Target, a LytTr DNA-binding domain-containing protein from Cohnella (possibly just one domain of it): MQLTVTRDIEGKSGISNLPVRDILFLQSDLTSKWIAVHTLDDQFYIPGTLIYWTEALKQGGYQFEKVDRNIVVHVPRICKMDRIFVKAYFEIETTSQSKSITLSQKHFKLLDKQLRGVQGIVYI

Starting binder, a nanobody: DVQLQASGGGSVQAGGSLRLSCVASQNINRFIQLGWYRQVPGSQRERVALIVREEPSYAGSVEGRFTISRDNAKNSIYLQMNNLKPEDSAVYYCRAAGAGSYWGQGTQVTVSS

Structure prediction before any mutation:
């Protein structure tokens, strides 16, 4: 399944198609005028609300979970959890440039519970 | 502990293809992340392609040209590299990570104009 996206918030870059499996997380802006769609190396944009897109993706059979008022994560893409800084990562070799999400302690515990059955998740 | 043996590198003209292979000494199903990285002398090792929880992903510079795959029966990871460019020249390292972190010894890829 693919998602229609743009590379800018005004749509001037035109339409691209992004595989849903490549999505790491969705992030709304402070005004909720647009949603950033994060992939491992890139960022795209869609209009609408996190509530709308979370429901649409879940009904499409994908595991997306709200983990902050402005962040919805693609749970199967998580591979590393940081207990000290309360973060989740999407690759094992991380730098300051790597994509990550910062979690509340509540959402960290909820994700931790969901991930307990997944072999090879790294905790640091 | 776990050994990874990389092969398939070589010299090729621009526009050519190569297929890299990496054979693990243990079952690769146990690793949450499998991948290929590359390094040019004097630079940091960079991610090329990963499989994380069965989902492939690619660096933007290789998207559409490279394909990562796995064969669990052969404990092997592959990188199909098409439409090679001189800037793809590097030592390529395979990796298995999760419950431990292991690297292959590297295989040289050289792409001439």
């Amino acid at each position: 399944m693919q998602l229609t996206v743009t590379r800018d918030i005004e749509g001037k870059s035109g339409i691209s198609n992004l595989p849903v499996r490549d999505i790491l997380f969705l992030q709304s802006d402070l005004t909720s005028k647009w949603i950033a769609v994060h992939t491992l190396d890139d960022q795209f944009y869609i209009p609408g609300t996190l509530i709308y897109w979370t429901e649409a993706l879940k009904q499409g059979g994908y595991q997306f979970e709200k983990v902050d008022r402005n962040i919805v994560v693609h749970v199967p893409r998580i591979c590393k959890m940081d207990r000290i800084f309360v973060k989740a990562y999407f690759e094992i070799e991380t730098t300051s440039q790597s994509k990550s999400i910062t979690l509340s302690q509540k959402h960290f515990k909820l994700l931790d519970k969901q991930l307990r059955g997944v072999q090879g998740i790294v905790y640091i | 502990d776990v050994q990874l043996q990389a092969s398939g590198g070589g010299s090729v003209q621009a526009g050519g293809s190569l297929r890299l292979s990496c054979v693990a000494s243990q079952n690769i199903n146990r690793f949450i992340q499998l991948g290929w990285y590359r390094q040019v002398p004097g630079s940091q090792r960079e991610r090329v392609a990963l499989i994380v929880r069965e989902e492939p992903s690619y660096a933007g510079s290789v998207e559409g040209r490279f394909t990562i795959s796995r064969d669990n029966a052969k404990n092997s990871i592959y990188l199909q590299m098409n439409n090679l460019k001189p800037e793809d020249s590097a030592v390529y390292y395979c990796r298995a990570a999760g419950a431990g972190s292991y690297w292959g010894q590297g295989t040289q890829v050289t792409v001439s104009s």

The site combines helical target residues, including Arg21, Pro76 and Arg77, with Cys79 on a strand and loops around Leu40, Ile92 and Gly120. All structures and binding effects described here are computed, and none is measured. Residues are numbered sequentially along each chain, without an antibody numbering scheme. Each step makes replacements in the template, meaning the best binder so far, which is initially the starting nanobody.

## Step 1: positions 52 and 53

What does p.Val52Phe + p.Arg53Trp do in CDR2? Predicted affinity decreases. In the template, Val52 rests on target Cys79, while Arg53 lies against target Pro76 and Val118 and hydrogen-bonds to the backbone of Val75, Pro76 and Ile78. The variant has no reliable pose. Aromatic rings may fit poorly here, but the two effects cannot be separated.

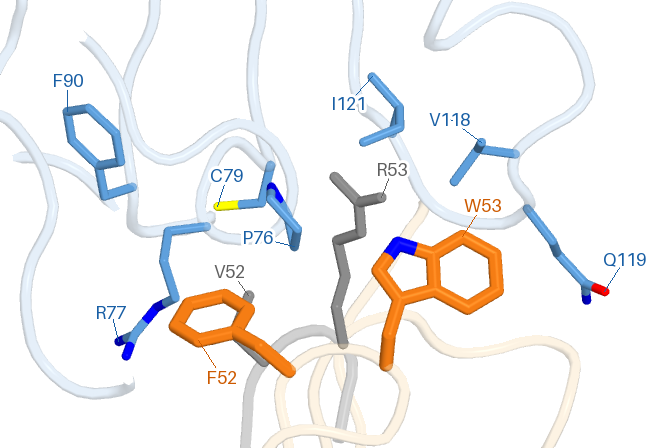
The site of p.Val52Phe + p.Arg53Trp, with old side chains in gray, new ones in orange and target residues, including Pro76, Cys79 and Val118, in blue. In every panel, a dashed line is a polar contact in that particular model; the text goes by what most predictions agree on, which may be fewer bonds.

## Step 2: positions 50 and 97

How does p.Leu50Val + p.Ala97Gly fare? It is a poorer predicted binder. Binder Leu50 in CDR2 only grazes target Leu40 and Glu91, and Ala97 in CDR3 sits against target Ile92. Both replacements remove nonpolar surface, which may loosen the fit, though the new placement is too uncertain to tell.

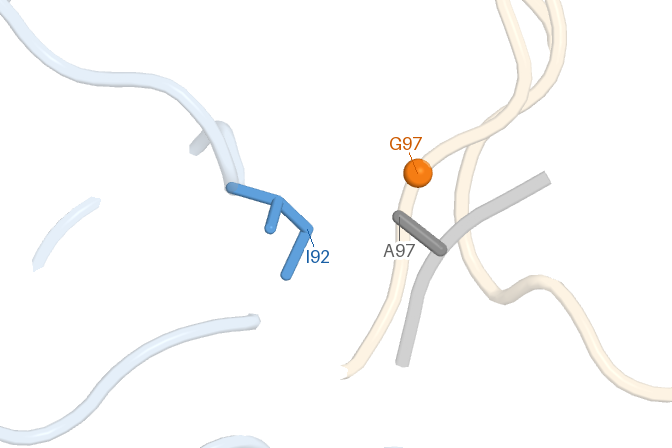
The replacement p.Ala97Gly beside target Ile92.

## Step 3: position 53

What follows from p.Arg53Val alone? Computed binding goes down, and the binder cannot be placed with confidence. Valine has neither arginine's reach nor its side-chain hydrogen-bond donors. Together with step 1, this suggests that the stretch around target Pro76 suits a long, flexible, polar residue.

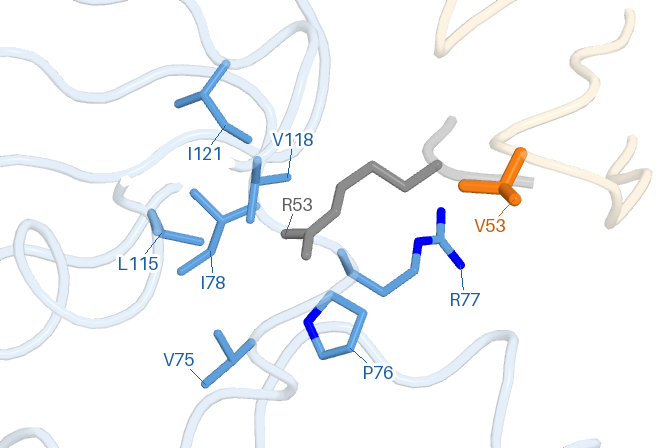
The replacement p.Arg53Val near target Val75, Pro76, Ile78 and Val118.

## Step 4: positions 32 and 50

Where does p.Ile32Tyr + p.Leu50Val lead? To a predicted loss. Binder Ile32 in CDR1 nestles against target Cys79, Gly120 and Ile121, a largely nonpolar patch that tyrosine might crowd. However, no dependable pose shows this, and the shortening of binder Leu50 could also be responsible.

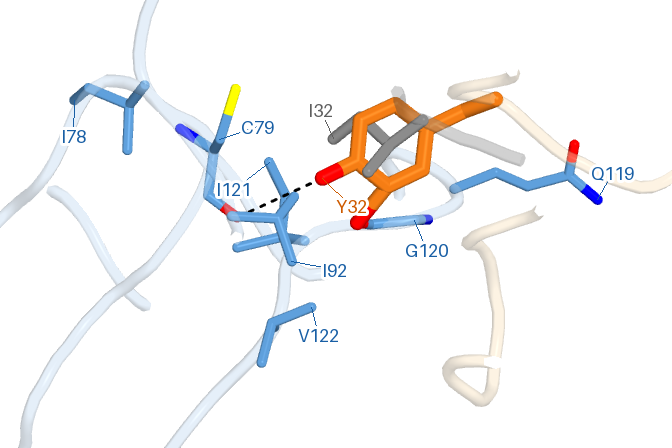
The replacement p.Ile32Tyr among target Cys79, Ile92, Gly120 and Ile121.

## Step 5: position 98

What is the effect of p.Gly98Lys in CDR3? Predicted affinity decreases. The binder's glycine just brushes target Gly120 and Val122, and with lysine the arrangement becomes uncertain. There may be little room for a side chain, or the loop may need a backbone shape that glycine adopts most easily.

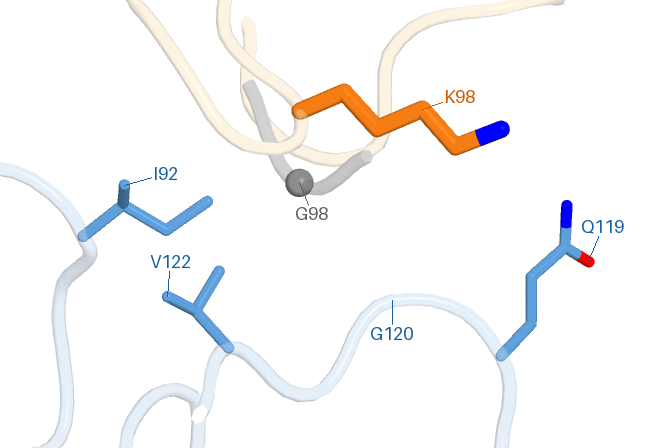
The replacement p.Gly98Lys near target Gly120 and Val122.

## Step 6: position 55

How does p.Glu55Asp in CDR2 compare? It is a better predicted binder and becomes the template. Both acids lie against target Arg77, whose positive charge complements them, but aspartate is one carbon shorter. Binder Arg53 meanwhile loses its hydrogen bond to the backbone of target Val75. These contacts do not explain the result.

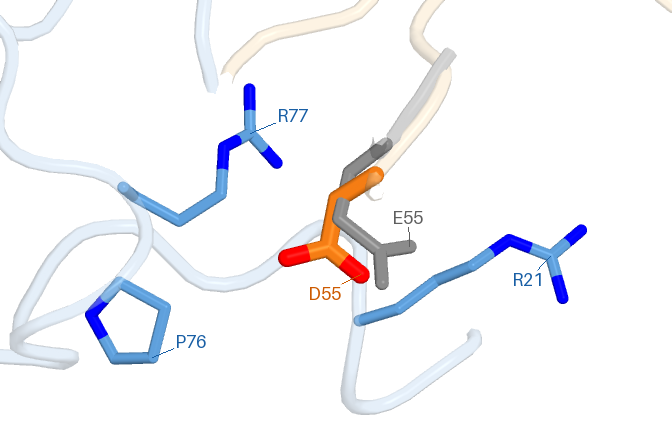
The replacement p.Glu55Asp beside target Arg21, Pro76 and Arg77.

## Step 7: positions 32 and 56

What happens with p.Ile32Arg + p.Pro56Arg? Computed binding goes down sharply, leaving no trustworthy pose. One arginine brings charge to the nonpolar patch at target Cys79 and Ile121. The other replaces a CDR2 proline that skims target Arg21 and Asp22 and may stiffen its loop. Either could be costly.

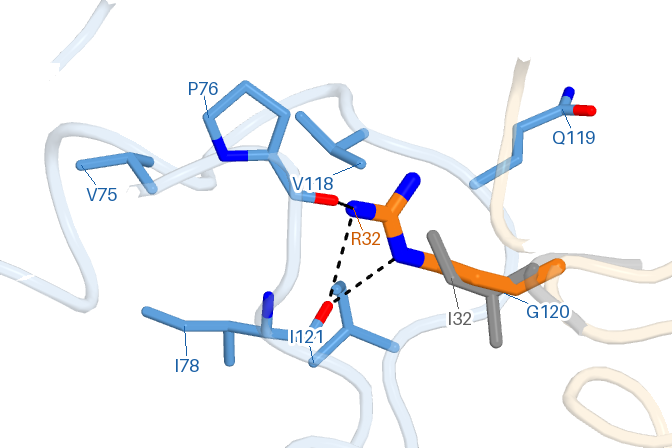
The replacement p.Ile32Arg near target Ile78, Gly120 and Ile121.

## Step 8: positions 59 and 98

What comes of p.Ala59Ser + p.Gly98Lys? A large predicted loss, with the binder's position unresolved. Ala59 in CDR2 has only marginal contact with target Asp41, and serine adds a hydroxyl there. Lys98 already lowered predicted affinity alone, so it is the likelier cause, but the serine's share is unknown.

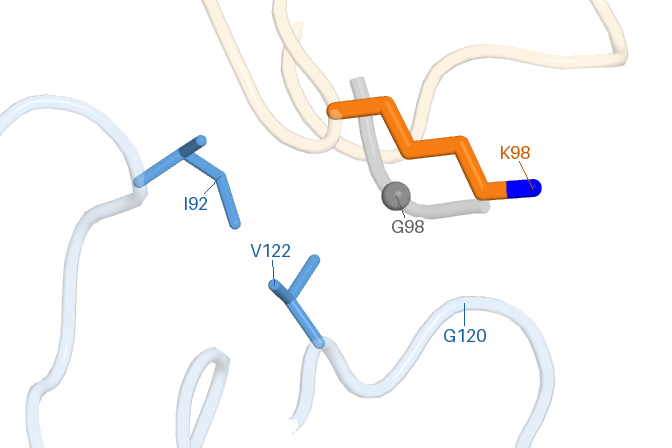
The replacement p.Gly98Lys with target Ile92, Gly120 and Val122.

## Step 9: position 98

And how does p.Gly98Ile behave? It is a much poorer predicted binder, with no convincing pose. A nonpolar side chain might seem to suit target Val122, yet both isoleucine and lysine are disfavored. That points to bulk or backbone shape more than to charge.

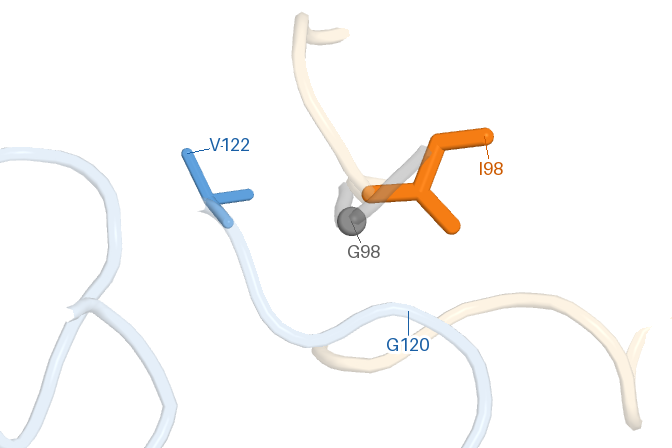
The replacement p.Gly98Ile, laid onto the template's pose, near target Gly120 and Val122.

## Step 10: positions 32 and 57

What does p.Ile32Val + p.Ser57Lys bring? Predicted affinity decreases steeply. Valine offers less surface to target Cys79 and Ile121. Binder Ser57 in CDR2 lightly touches target Leu40 and Arg77, and the latter could repel a lysine. With no reliable structure, both explanations remain conjecture.

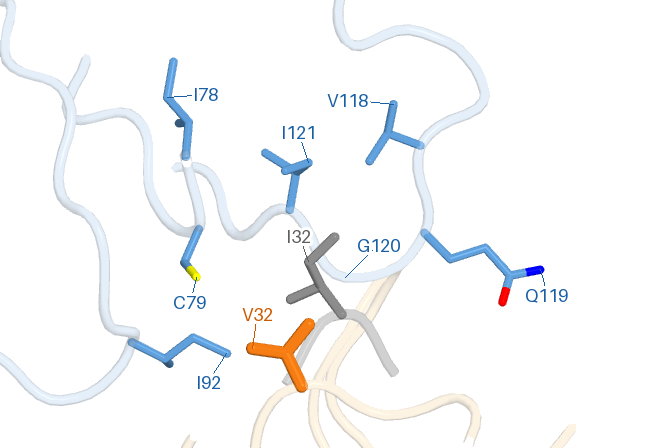
The replacement p.Ile32Val among target Cys79, Gly120 and Ile121.

## Step 11: positions 30 and 56

How does p.Arg30Leu + p.Pro56Arg turn out? Computed binding goes far down, and the docking is uncertain. Leucine removes the charge of binder Arg30 in CDR1, which grazes target Gln119 and Gly120. Arg56, shared with step 7, may sit unfavorably near target Arg21, but it is never tested alone.

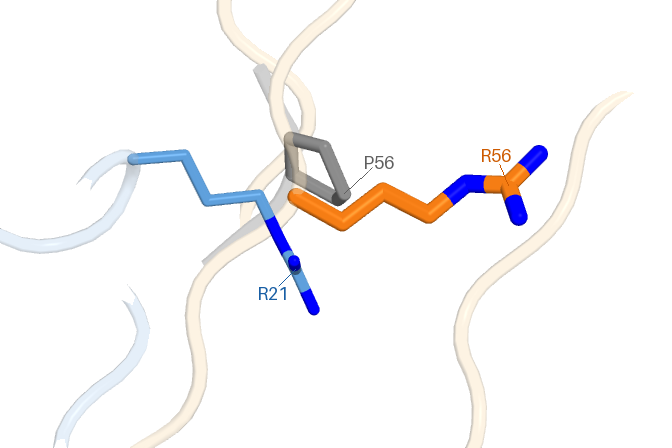
The replacement p.Pro56Arg beside target Arg21.

## Step 12: positions 55 and 95

What is the result of p.Asp55Trp + p.Arg95Asn? A large predicted gain, making this the new template. Where binder Asp55 met only target Arg77, tryptophan also covers Arg21 and Pro76. Aromatic rings pair well with proline and arginine, which plausibly helps.

In CDR3, Asn95 gives up arginine's salt bridge to target Glu93 and hardly reaches that residue. Binder Ser101 now hydrogen-bonds to Glu93, framework Trp103 packs against it, and binder Ile32 gains contact with target Ile92. The credit belongs to the pair of replacements.

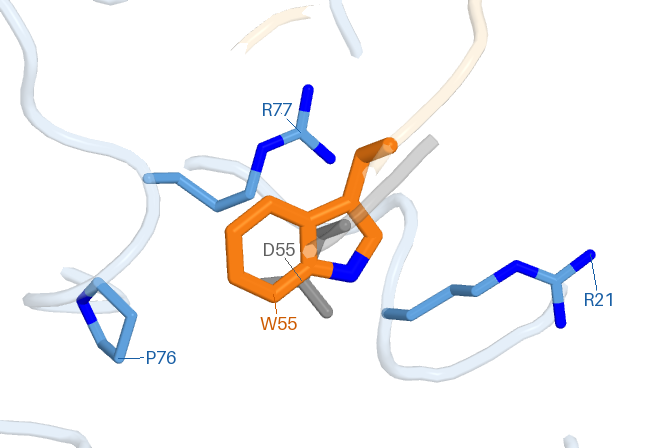
The replacement p.Asp55Trp with target Arg21, Pro76 and Arg77.

## Step 13: positions 95 and 101

Which way does p.Asn95Arg + p.Ser101Ala move the design? Predicted affinity decreases. Binder Arg95 restores the salt bridge to target Glu93, but Ala101 cannot keep serine's hydrogen bond, and Trp103 loses its contact with the same glutamate. The bridge apparently does not offset the accompanying changes.

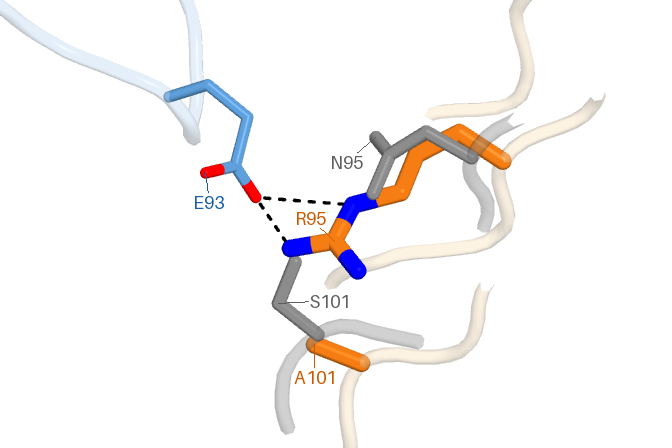
The replacements p.Asn95Arg + p.Ser101Ala around target Glu93.

## Step 14: positions 52 and 101

What about p.Val52Ile + p.Ser101Asp? This is a far poorer predicted binder. Ile52 keeps valine's contact with target Cys79 and adds Glu91, while binder Arg47 and Arg53 gain hydrogen bonds to the backbone of target Leu40 and Gln119, respectively. But Asp101 replaces a hydrogen bond to target Glu93 with a nearby negative charge. Repulsion probably outweighs the added contacts, although Ile52 may also contribute.

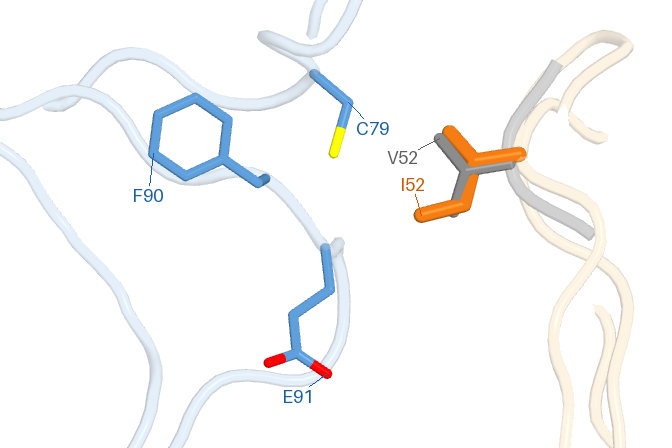
The replacement p.Val52Ile near target Cys79, Phe90 and Glu91.

## Step 15: positions 55 and 101

How does p.Trp55Tyr + p.Ser101Leu perform? Computed binding goes up, and the variant takes over as template. Tyrosine covers target Arg21, Pro76 and Arg77 as tryptophan did. Leucine forfeits the hydrogen bond to target Glu93 and only brushes it, so that bond appears dispensable. The contacts do not reveal which replacement helps, or why.

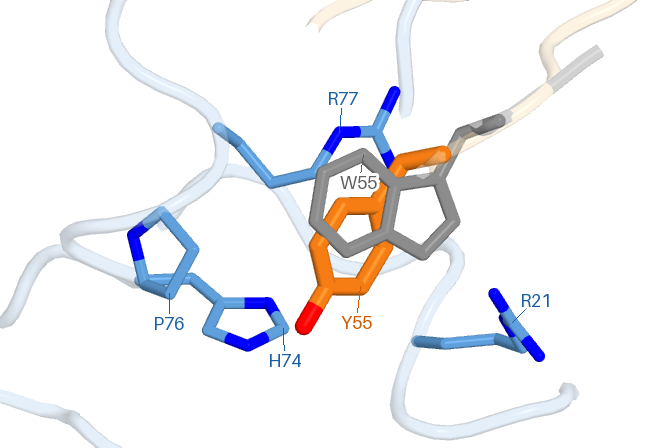
The replacement p.Trp55Tyr with target Arg21, His74, Pro76 and Arg77.

## Step 16: position 32

What does p.Ile32Met change? Predicted affinity decreases greatly. Methionine touches target Cys79, Ile92, Gly120 and Ile121 just as isoleucine does, and binder Arg53 gains a hydrogen bond to the backbone of target Ile78. The contacts leave the loss unexplained. Perhaps isoleucine's particular size and branched shape fit this patch more closely.

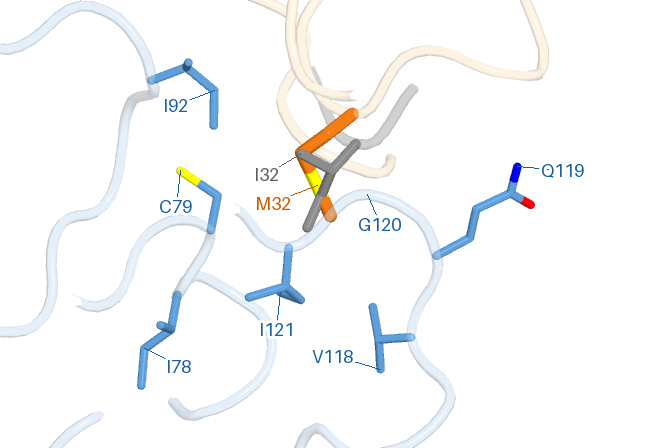
The replacement p.Ile32Met among target Cys79, Ile92, Gly120 and Ile121.

## Step 17: positions 32 and 55

Where does p.Ile32Tyr + p.Tyr55Asp leave the binder? With a large predicted loss and no dependable pose. Aspartate, though preferred to glutamate in step 6, removes the ring covering target Arg21, Pro76 and Arg77. Tyr32 may also crowd target Cys79 and Ile121, so neither replacement can be singled out.

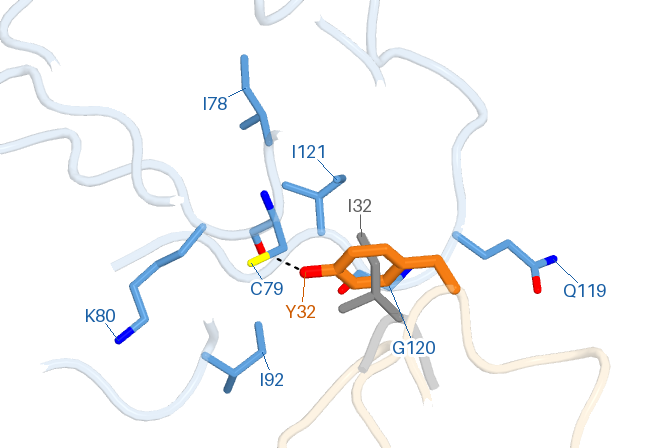
The replacement p.Ile32Tyr near target Cys79, Ile92 and Ile121.

## Step 18: positions 33 and 54

What follows p.Gln33Phe + p.Glu54Thr? Computed binding goes down markedly, and the placement is unreliable. Binder Gln33 in CDR1 lies against target Ile92 and hydrogen-bonds to its backbone, which a phenylalanine side chain cannot do. Glu54 in CDR2 has no persistent target contact, so position 33 is the likelier cause, though threonine could alter its own loop.

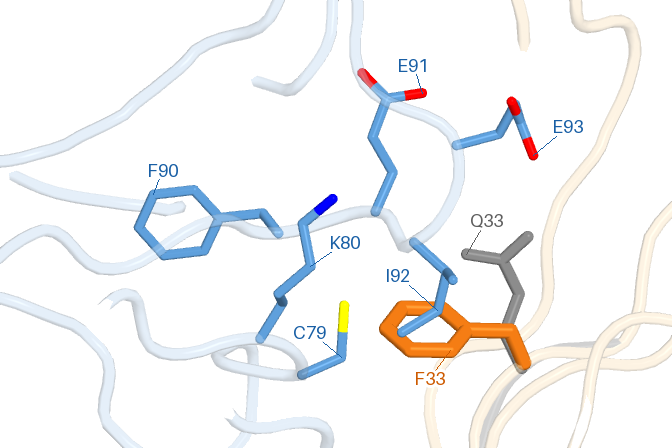
The replacement p.Gln33Phe, laid onto the template's pose, near target Glu91, Ile92 and Glu93.

## What the target wants

The best design comes from step 15 and differs from the start by p.Glu55Tyr + p.Arg95Asn + p.Ser101Leu. It is a far better predicted binder, with a confidently modelled interface.

Its sequence: DVQLQASGGGSVQAGGSLRLSCVASQNINRFIQLGWYRQVPGSQRERVALIVREYPSYAGSVEGRFTISRDNAKNSIYLQMNNLKPEDSAVYYCNAAGAGLYWGQGTQVTVSS

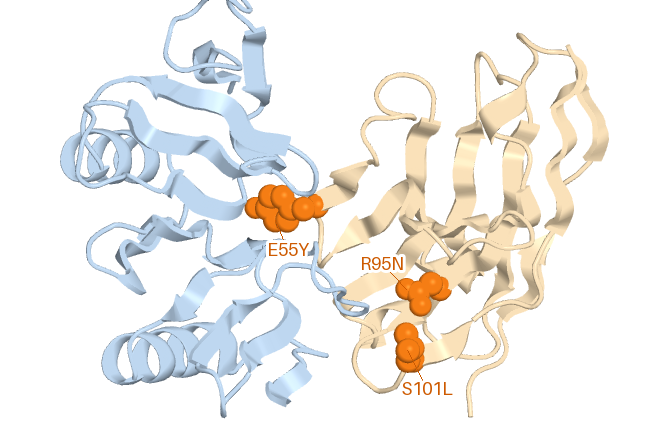
The final complex, with the target in pale blue, the binder in pale orange and the side chains that differ from the start as orange spheres.

The predictions favor an aromatic ring at binder position 55, spread over target Arg21, Pro76 and Arg77, and isoleucine at 32, against target Cys79, Ile92, Gly120 and Ile121. They also favor keeping the long Arg53 on target Pro76 and Val118, and glycine at 98.

Other binder residues support the modelled interface, though none is tested alone. Gln33 hydrogen-bonds to the backbone of target Ile92, and Ser57 to Arg77. Compact, nonpolar Val52 and Ala97 meet target Cys79 and Ile92, respectively. Framework Arg47 rests on target Leu40 and forms salt bridges with Asp41 and Glu91.

Near target Glu93, the preferred designs have neutral residues at 95 and 101 and need no salt bridge. The predictions argue against bulk at 98, shortening Arg53 and even a conservative swap at 32, and less firmly against an acid at 101 or arginine at 56.